# Mutating a helical minibinder against a DUF6173 protein

The target is a DUF6173 family protein from Methylorubrum, or possibly one domain of it.

Target sequence: MQFISSNYNKSEVKEQTDISRESHEQKKSSDENAASKHTFIALINAVRIFELSLDHMHEIGAYFVSDAGGRTFHVRRISQSGSLIIFEGMFDGHPIHLVKHHTQVNIALIALPKINTEPARIGFVAGD

The binding site comprises one face of a helix, a neighbouring strand and nearby loops. A 63-residue minibinder meets it with two helices.

Starting binder: NLIKKVIKLFNETNEKLNKARKKAQEKVAKASDGDIQKISDEHDKERKKIYKEYKKKMKEILS

The predicted pose of the binder on its target:
């Protein structure tokens, strides 16, 4: 009459262990996304300060370092996608996307002569 | 959500800065040479005020 089995208890322990692993993995992903968003907000504020220093003849650019030496591009848009920060712009008349992990955002901002009649100012994009 | 509020504030501040720049450009276009420094100083003060408002609102959003 009291044979509610130890098998049921083992199944409950396994389910609790599985739930704990899933909760830990969800927390890691949530913590990573939160860290990426923190970096993104810090970058927004850094860009605000930098663009305040620009006159109407200049617009923001960025160095992207290569083994062949530093090269610059005109930055147009910056977005966050999960753990990534994406710098979109124009390099030598061509579109360029610089994709960086949020812990690897080591990029120099630079004042470049404007390309068009009005200087570009950066747009920021959140995921919808 | 937090990011959307931050981006909205960034864009609104851009609009204020653009309006201030265009207003200063219009004043310079009508000014004598002796008034250009005064217009520039006034523009700098307005930009600093706009930035101070941005910082205050950003602090409220992030709090």
């Amino acid at each position: 009459m009291q044979f509610i089995s130890s098998n049921y208890n083992k199944s409950e322990v396994k389910e609790q262990t599985d739930i704990s692993r899933e909760s830990h993995e969800q927390k890691k992903s949530s913590d990573e996304n939160a860290a990426s968003k923190h970096t993104f907000i810090a970058l927004i504020n850094a860009v605000r300060i930098f663009e305040l220093s620009l006159d109407h003849m200049h617009e923001i650019g960025a160095y992207f370092v290569s083994d062949a030496g530093g090269r610059t591009f005109h930055v147009r848009r910056i977005s966050q996608s999960g753990s990534l920060i994406i710098f979109e712009g124009m390099f030598d008349g061509h579109p360029i996307h610089l994709v960086k992990h949020h812990t690897q955002v080591n990029i120099a901002l630079i004042a470049l002569p404007k390309i068009n009649t009005e200087p570009a100012r950066i747009g920021f994009v959140a995921g919808d | 959500n937090l990011i959307k509020k931050v981006i909205k504030l960034f864009n609104e501040t851009n609009e204020k800065l653009n309006k201030a720049r265009k207003k200063a450009q219009e004043k310079v276009a009508k000014a004598s040479d002796g008034d250009i420094q005064k217009i520039s100083d006034e523009h700098d003060k307005e930009r600093k005020k706009i930035y101070k408002e941005y910082k205050k609102k950003m602090k409220e959003i992030l709090s």

At the outset, binder helix 1 runs from target K37, F40 and I41, past the strand at F124, to H56 and E118. Helix 2 lies against target I41, N45, R48, I49 and L52. All structures and binding outcomes here come from computation, and none has been measured. Each round mutates the parent sequence, the best design up to that point.

## Round 1: F10P

Binder F10, in helix 1, packs against target I44, V47, R48 and F124 and forms a backbone hydrogen bond with R48. With proline in its place, predicted affinity falls sharply, and no reliable complex emerges. Proline probably both distorts the helix and leaves the ring's space unfilled.

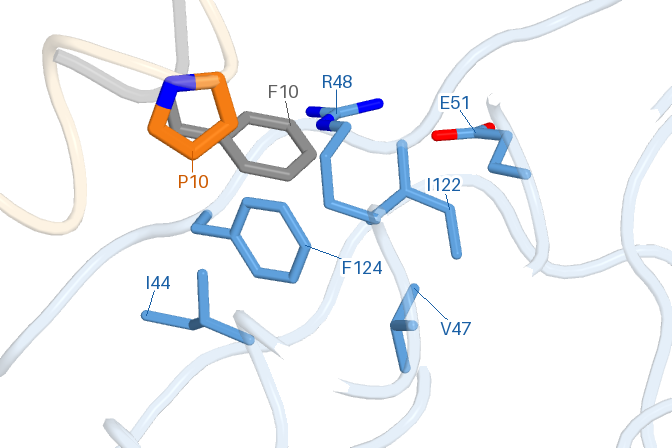
F10P near target I44, V47, R48 and F124, with the old side chain gray, the new one orange and target residues blue, as in the other close-ups. These views use one predicted model apiece and draw its polar contacts as dashes; the text counts only contacts that most of the models share.

## Round 2: N14L

One turn further along, binder N14 hydrogen-bonds to target R48. The leucine variant is expected to be a much weaker binder, and its placement is uncertain. Leucine is similar in size but has no side-chain acceptor for arginine, which may explain the loss.

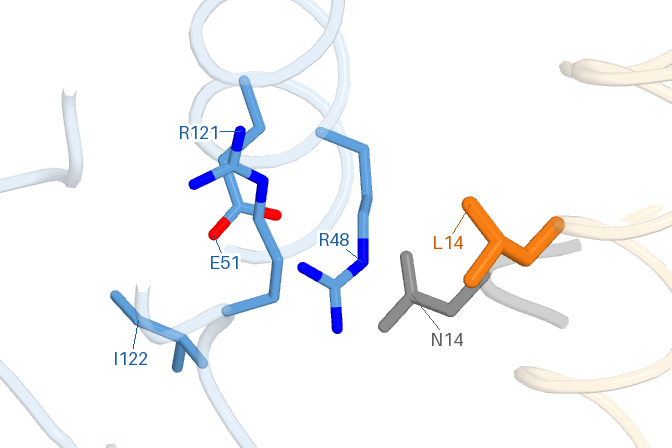
N14L beside target R48, E51 and R121.

## Round 3: F10Y

This mutation adds a hydroxyl to the binder ring that lies against target I44, V47, R48 and F124. Predicted binding is improved, and F10Y enters the parent sequence.

Y10 keeps its contacts with I44, R48 and F124 and adds hydrogen bonds to target E51 and the backbone of I122. These polar links appear to outweigh the packing lost between the ring and V47, and between binder I7 and target V125 and A126.

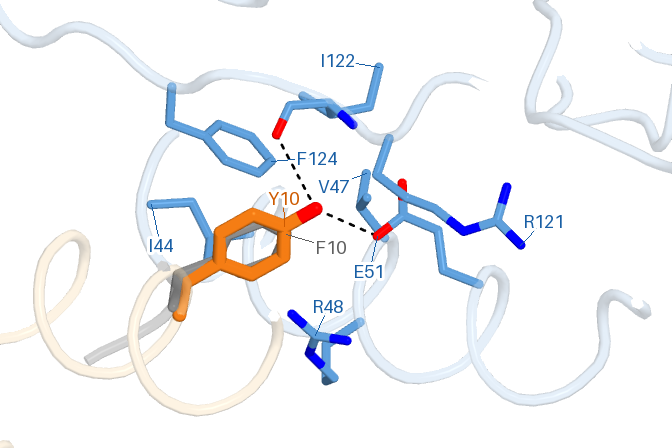
F10Y among target I44, R48, E51, I122 and F124.

## Round 4: L17D and R47W

Both binder residues engage target L52: L17 packs against it from helix 1, while R47 hydrogen-bonds to its backbone from helix 2. Together, the mutations are expected to reduce affinity greatly, and the model finds no dependable binding mode. A charge beside leucine or the loss of arginine's flexible donor could be responsible, but the effects cannot be separated.

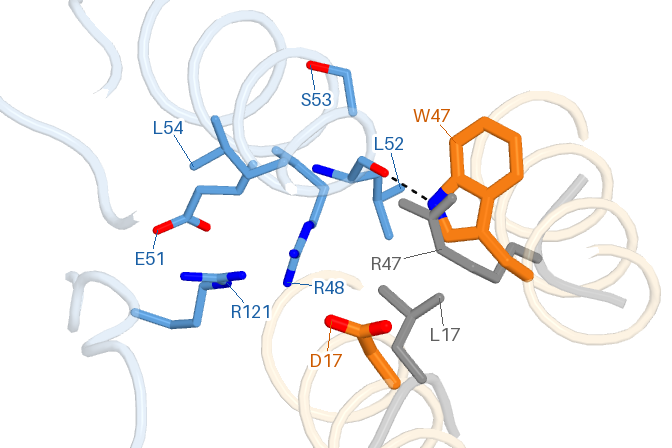
L17D and R47W around target R48, L52 and L54.

## Round 5: N14R and Y54F

Binder N14 hydrogen-bonds to target R48, while Y54, in helix 2, packs against R48 and hydrogen-bonds to target N45. The double mutant underperforms badly in silico and has no well-defined pose. Arginine may repel R48, and phenylalanine lacks the hydroxyl for N45; this round cannot apportion the loss.

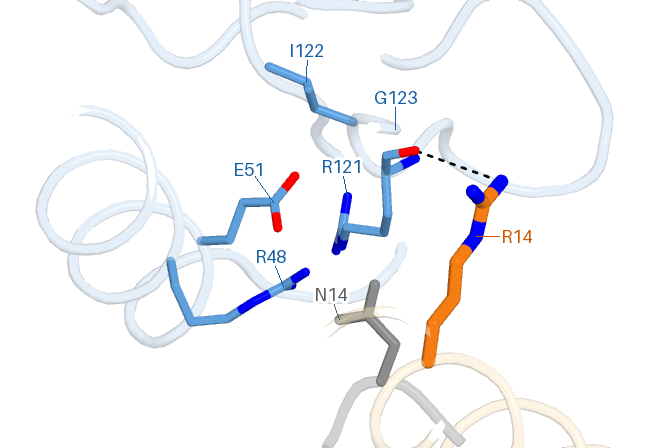
N14R near target R48, E51 and R121.

## Round 6: Y10Q and L62A

Binder Y10 packs between target I44, R48 and F124 and bonds to E51 and I122. L62, at the end of helix 2, touches target I41. Predicted affinity falls steeply, with no convincing docked structure. Both replacements remove nonpolar surface, so either or both may contribute.

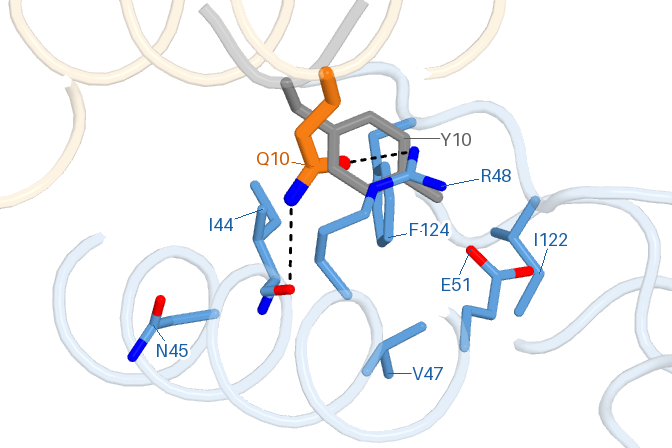
Y10Q among target I44, R48, E51 and F124.

## Round 7: Q25D

Binder Q25, in helix 1, only grazes target H56. With aspartate here, predicted binding is essentially unchanged, and the parent sequence stays. D25 finds no lasting partner, suggesting that the position lies at the margin of the interface.

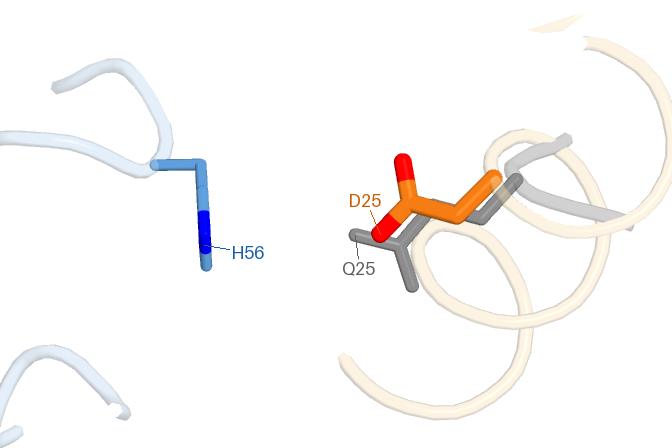
Q25D and target H56.

## Round 8: Y10E

Glutamate replaces the binder tyrosine that contacts target I44, R48, E51, I122 and F124. This variant is expected to bind far more weakly and cannot be placed reliably. Although glutamate could in principle pair with R48, it gives up the ring and probably brings a negative charge close to E51.

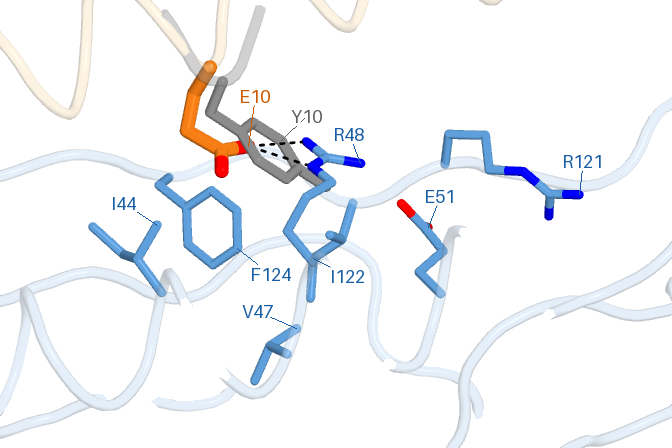
Y10E with target I44, R48, E51 and F124.

## Round 9: Y54F

Now made alone, this mutation removes the hydroxyl from binder Y54, which bonds to target N45 and packs against R48. Predicted binding is greatly reduced.

F54 still rests on R48, but the bond to N45 is gone, pointing to the hydroxyl as the important feature. Y54F could thus account for round 5, leaving the effect of N14R unresolved.

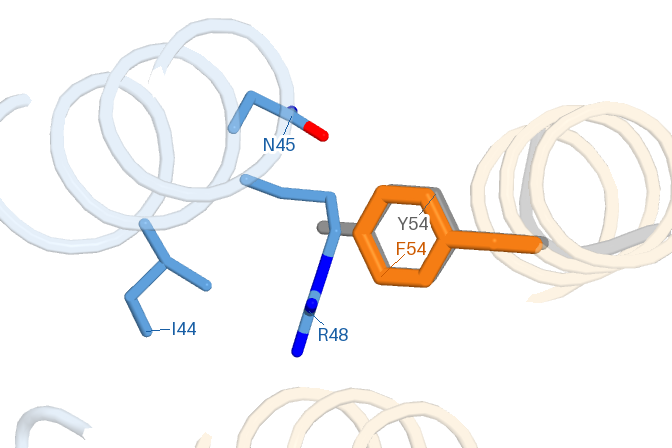
Y54F beside target N45 and R48.

## Round 10: T13S and N18D

In binder helix 1, T13 packs against target R48, whereas N18 has no persistent target contact. The pair outperforms the parent sequence in silico, and both mutations are carried forward with F10Y.

S13 only brushes R48, while D18 forms a salt bridge with target R121. New packing also appears between binder N14 and R121 and between binder Y10 and target E51, and binder I7 regains target V125. Pairing an acid with the loop arginine is a plausible source of the gain, although neither mutation is tested alone.

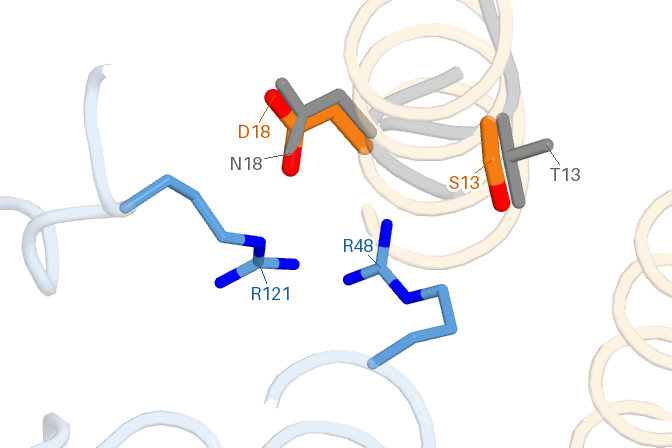
T13S and N18D with target R48 and R121.

## Round 11: S40N

Binder S40 sits in helix 2, with no regular target contact. Asparagine leaves predicted affinity about level and is not adopted. It makes no steady contact either, as expected of a position away from the interface.

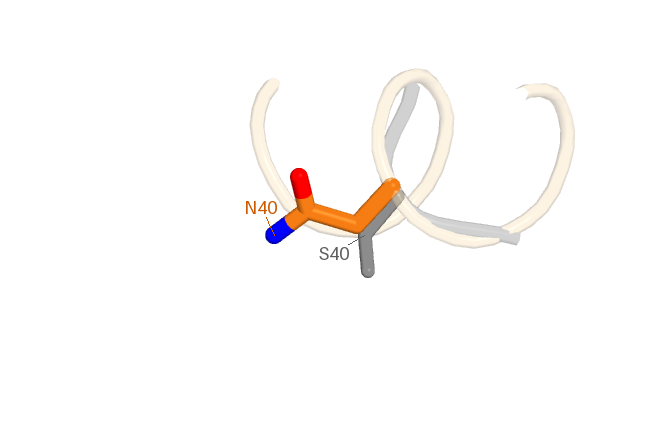
S40N, with no target residue near enough to be drawn.

## Round 12: Q25Y

Tyrosine replaces binder Q25, which lightly touches target H56. Predicted binding is much the same, so glutamine stays. The ring finds no stable contact, and binder R21 comes close to the like-charged target R121 without evident cost. As with aspartate, the position appears to contribute little.

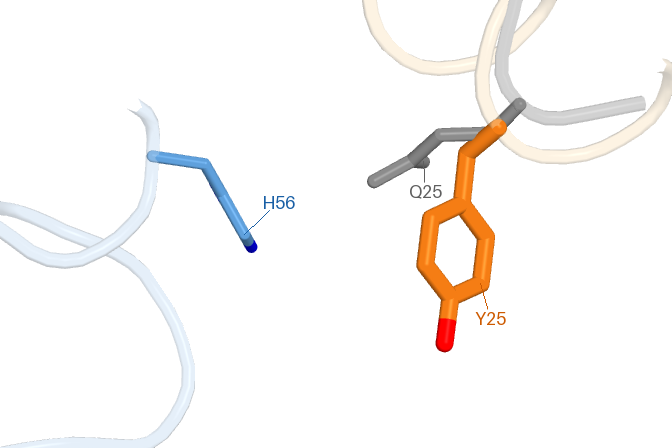
Q25Y and target H56.

## Round 13: M58S

Binder M58, in helix 2, packs against target N45. Shortening it to serine is expected to reduce affinity.

S58 hydrogen-bonds to N45, and binder R47 gains a bond to the backbone of target L54. However, binder L2 and V6 lose target I41, and binder I7 loses V125. Methionine's bulk may support this end of the interface in a way that the new bonds cannot replace.

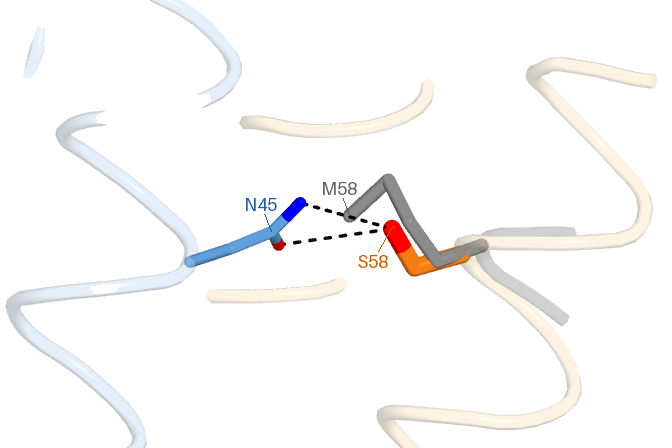
M58S beside target N45.

## Round 14: Q25D and Y51E

Binder Q25 skims target H56, while Y51, in helix 2, covers target R48, I49 and L52. Predicted affinity holds roughly steady, and neither mutation is retained.

D25 again lacks a partner, and the new glutamate packs only against L52. Binder I7, R47 and M58 lose packing on target V125, L52 and N45, respectively. Meanwhile, binder L17 reaches target R121, binder K55 reaches target I49, and binder R47 bonds to the backbone of target L54. These gains may offset the losses.

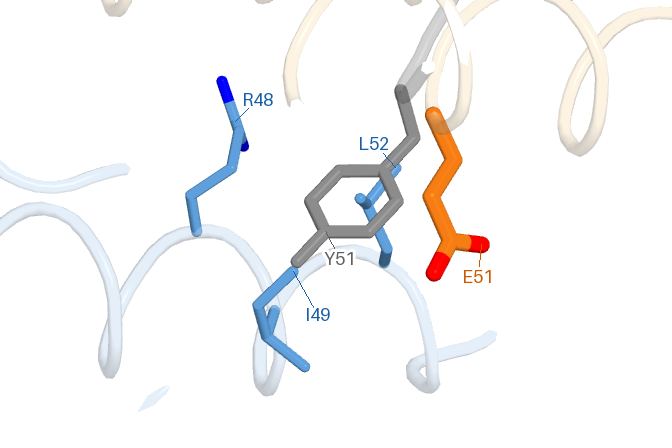
Y51E near target R48, I49 and L52.

## Round 15: N14K and R21F

Binder N14 now hydrogen-bonds to target R48 and R121. R21, further along helix 1, packs against and bonds to target H56 and forms a salt bridge with E118. With both replaced, predicted affinity falls markedly.

K14 and F21 retain only packing, on R121 and H56, respectively. The salt bridge from binder D18 to R121 also disappears, as does the packing of binder Y10 on target E51 and binder R47 on target L52. The polar network seems to unravel, though neither mutation can be singled out.

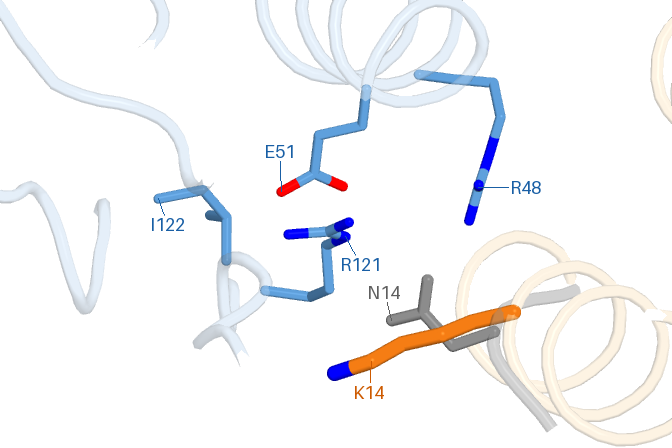
N14K near target R48 and R121.

## Round 16: Y10E

Glutamate is tried at binder position 10 in the newer parent sequence, where tyrosine packs against target I44, R48, E51 and F124 and bonds to R48 and E51. Predicted binding is again severely reduced, with no trustworthy pose. The mutations from round 10 apparently cannot compensate for losing the ring and introducing an acid.

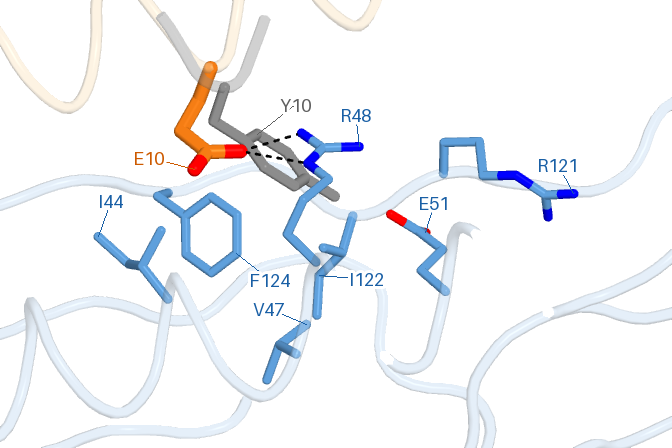
Y10E among target I44, R48, E51 and F124.

## The resulting design

The best design comes from round 10 and carries F10Y, T13S and N18D. Its interface is modelled with confidence, and it is expected to be a much stronger binder than the starting sequence.

Final binder: NLIKKVIKLYNESNEKLDKARKKAQEKVAKASDGDIQKISDEHDKERKKIYKEYKKKMKEILS

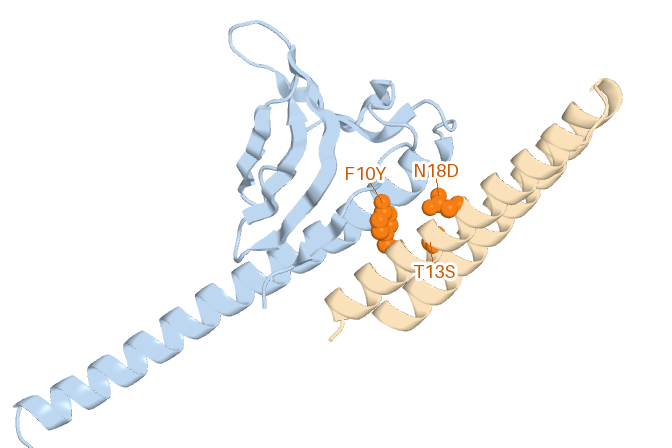
The final complex, with the target pale blue, the binder pale orange and side chains that differ from the start as orange spheres.

## What the target wants from a binder

The predictions favor an aromatic ring at binder position 10, with tyrosine the best tried because it appears to combine packing on target I44, R48 and F124 with a bond to E51. They also favor tyrosine at 54, whose hydroxyl reaches target N45, and methionine over serine at 58. Nonpolar binder residues L2, I3, V6, I7 and L62 cover the patch around target I41 and the strand, though none is tested individually.

Toward the loops, the predictions favor polar partners: asparagine at binder position 14 for target R48 and R121 and, on evidence from paired mutations only, aspartate at 18 for R121, alongside serine at 13. Binder R21, L17 and R47 are best retained provisionally, for target H56, E118 and L52.

Binder positions 25 and 40 tolerate the substitutions tried, as does 51 alongside Q25D. The changes that the predictions most clearly warn against are proline or glutamate at 10, leucine at 14, and removal of the hydroxyl at 54.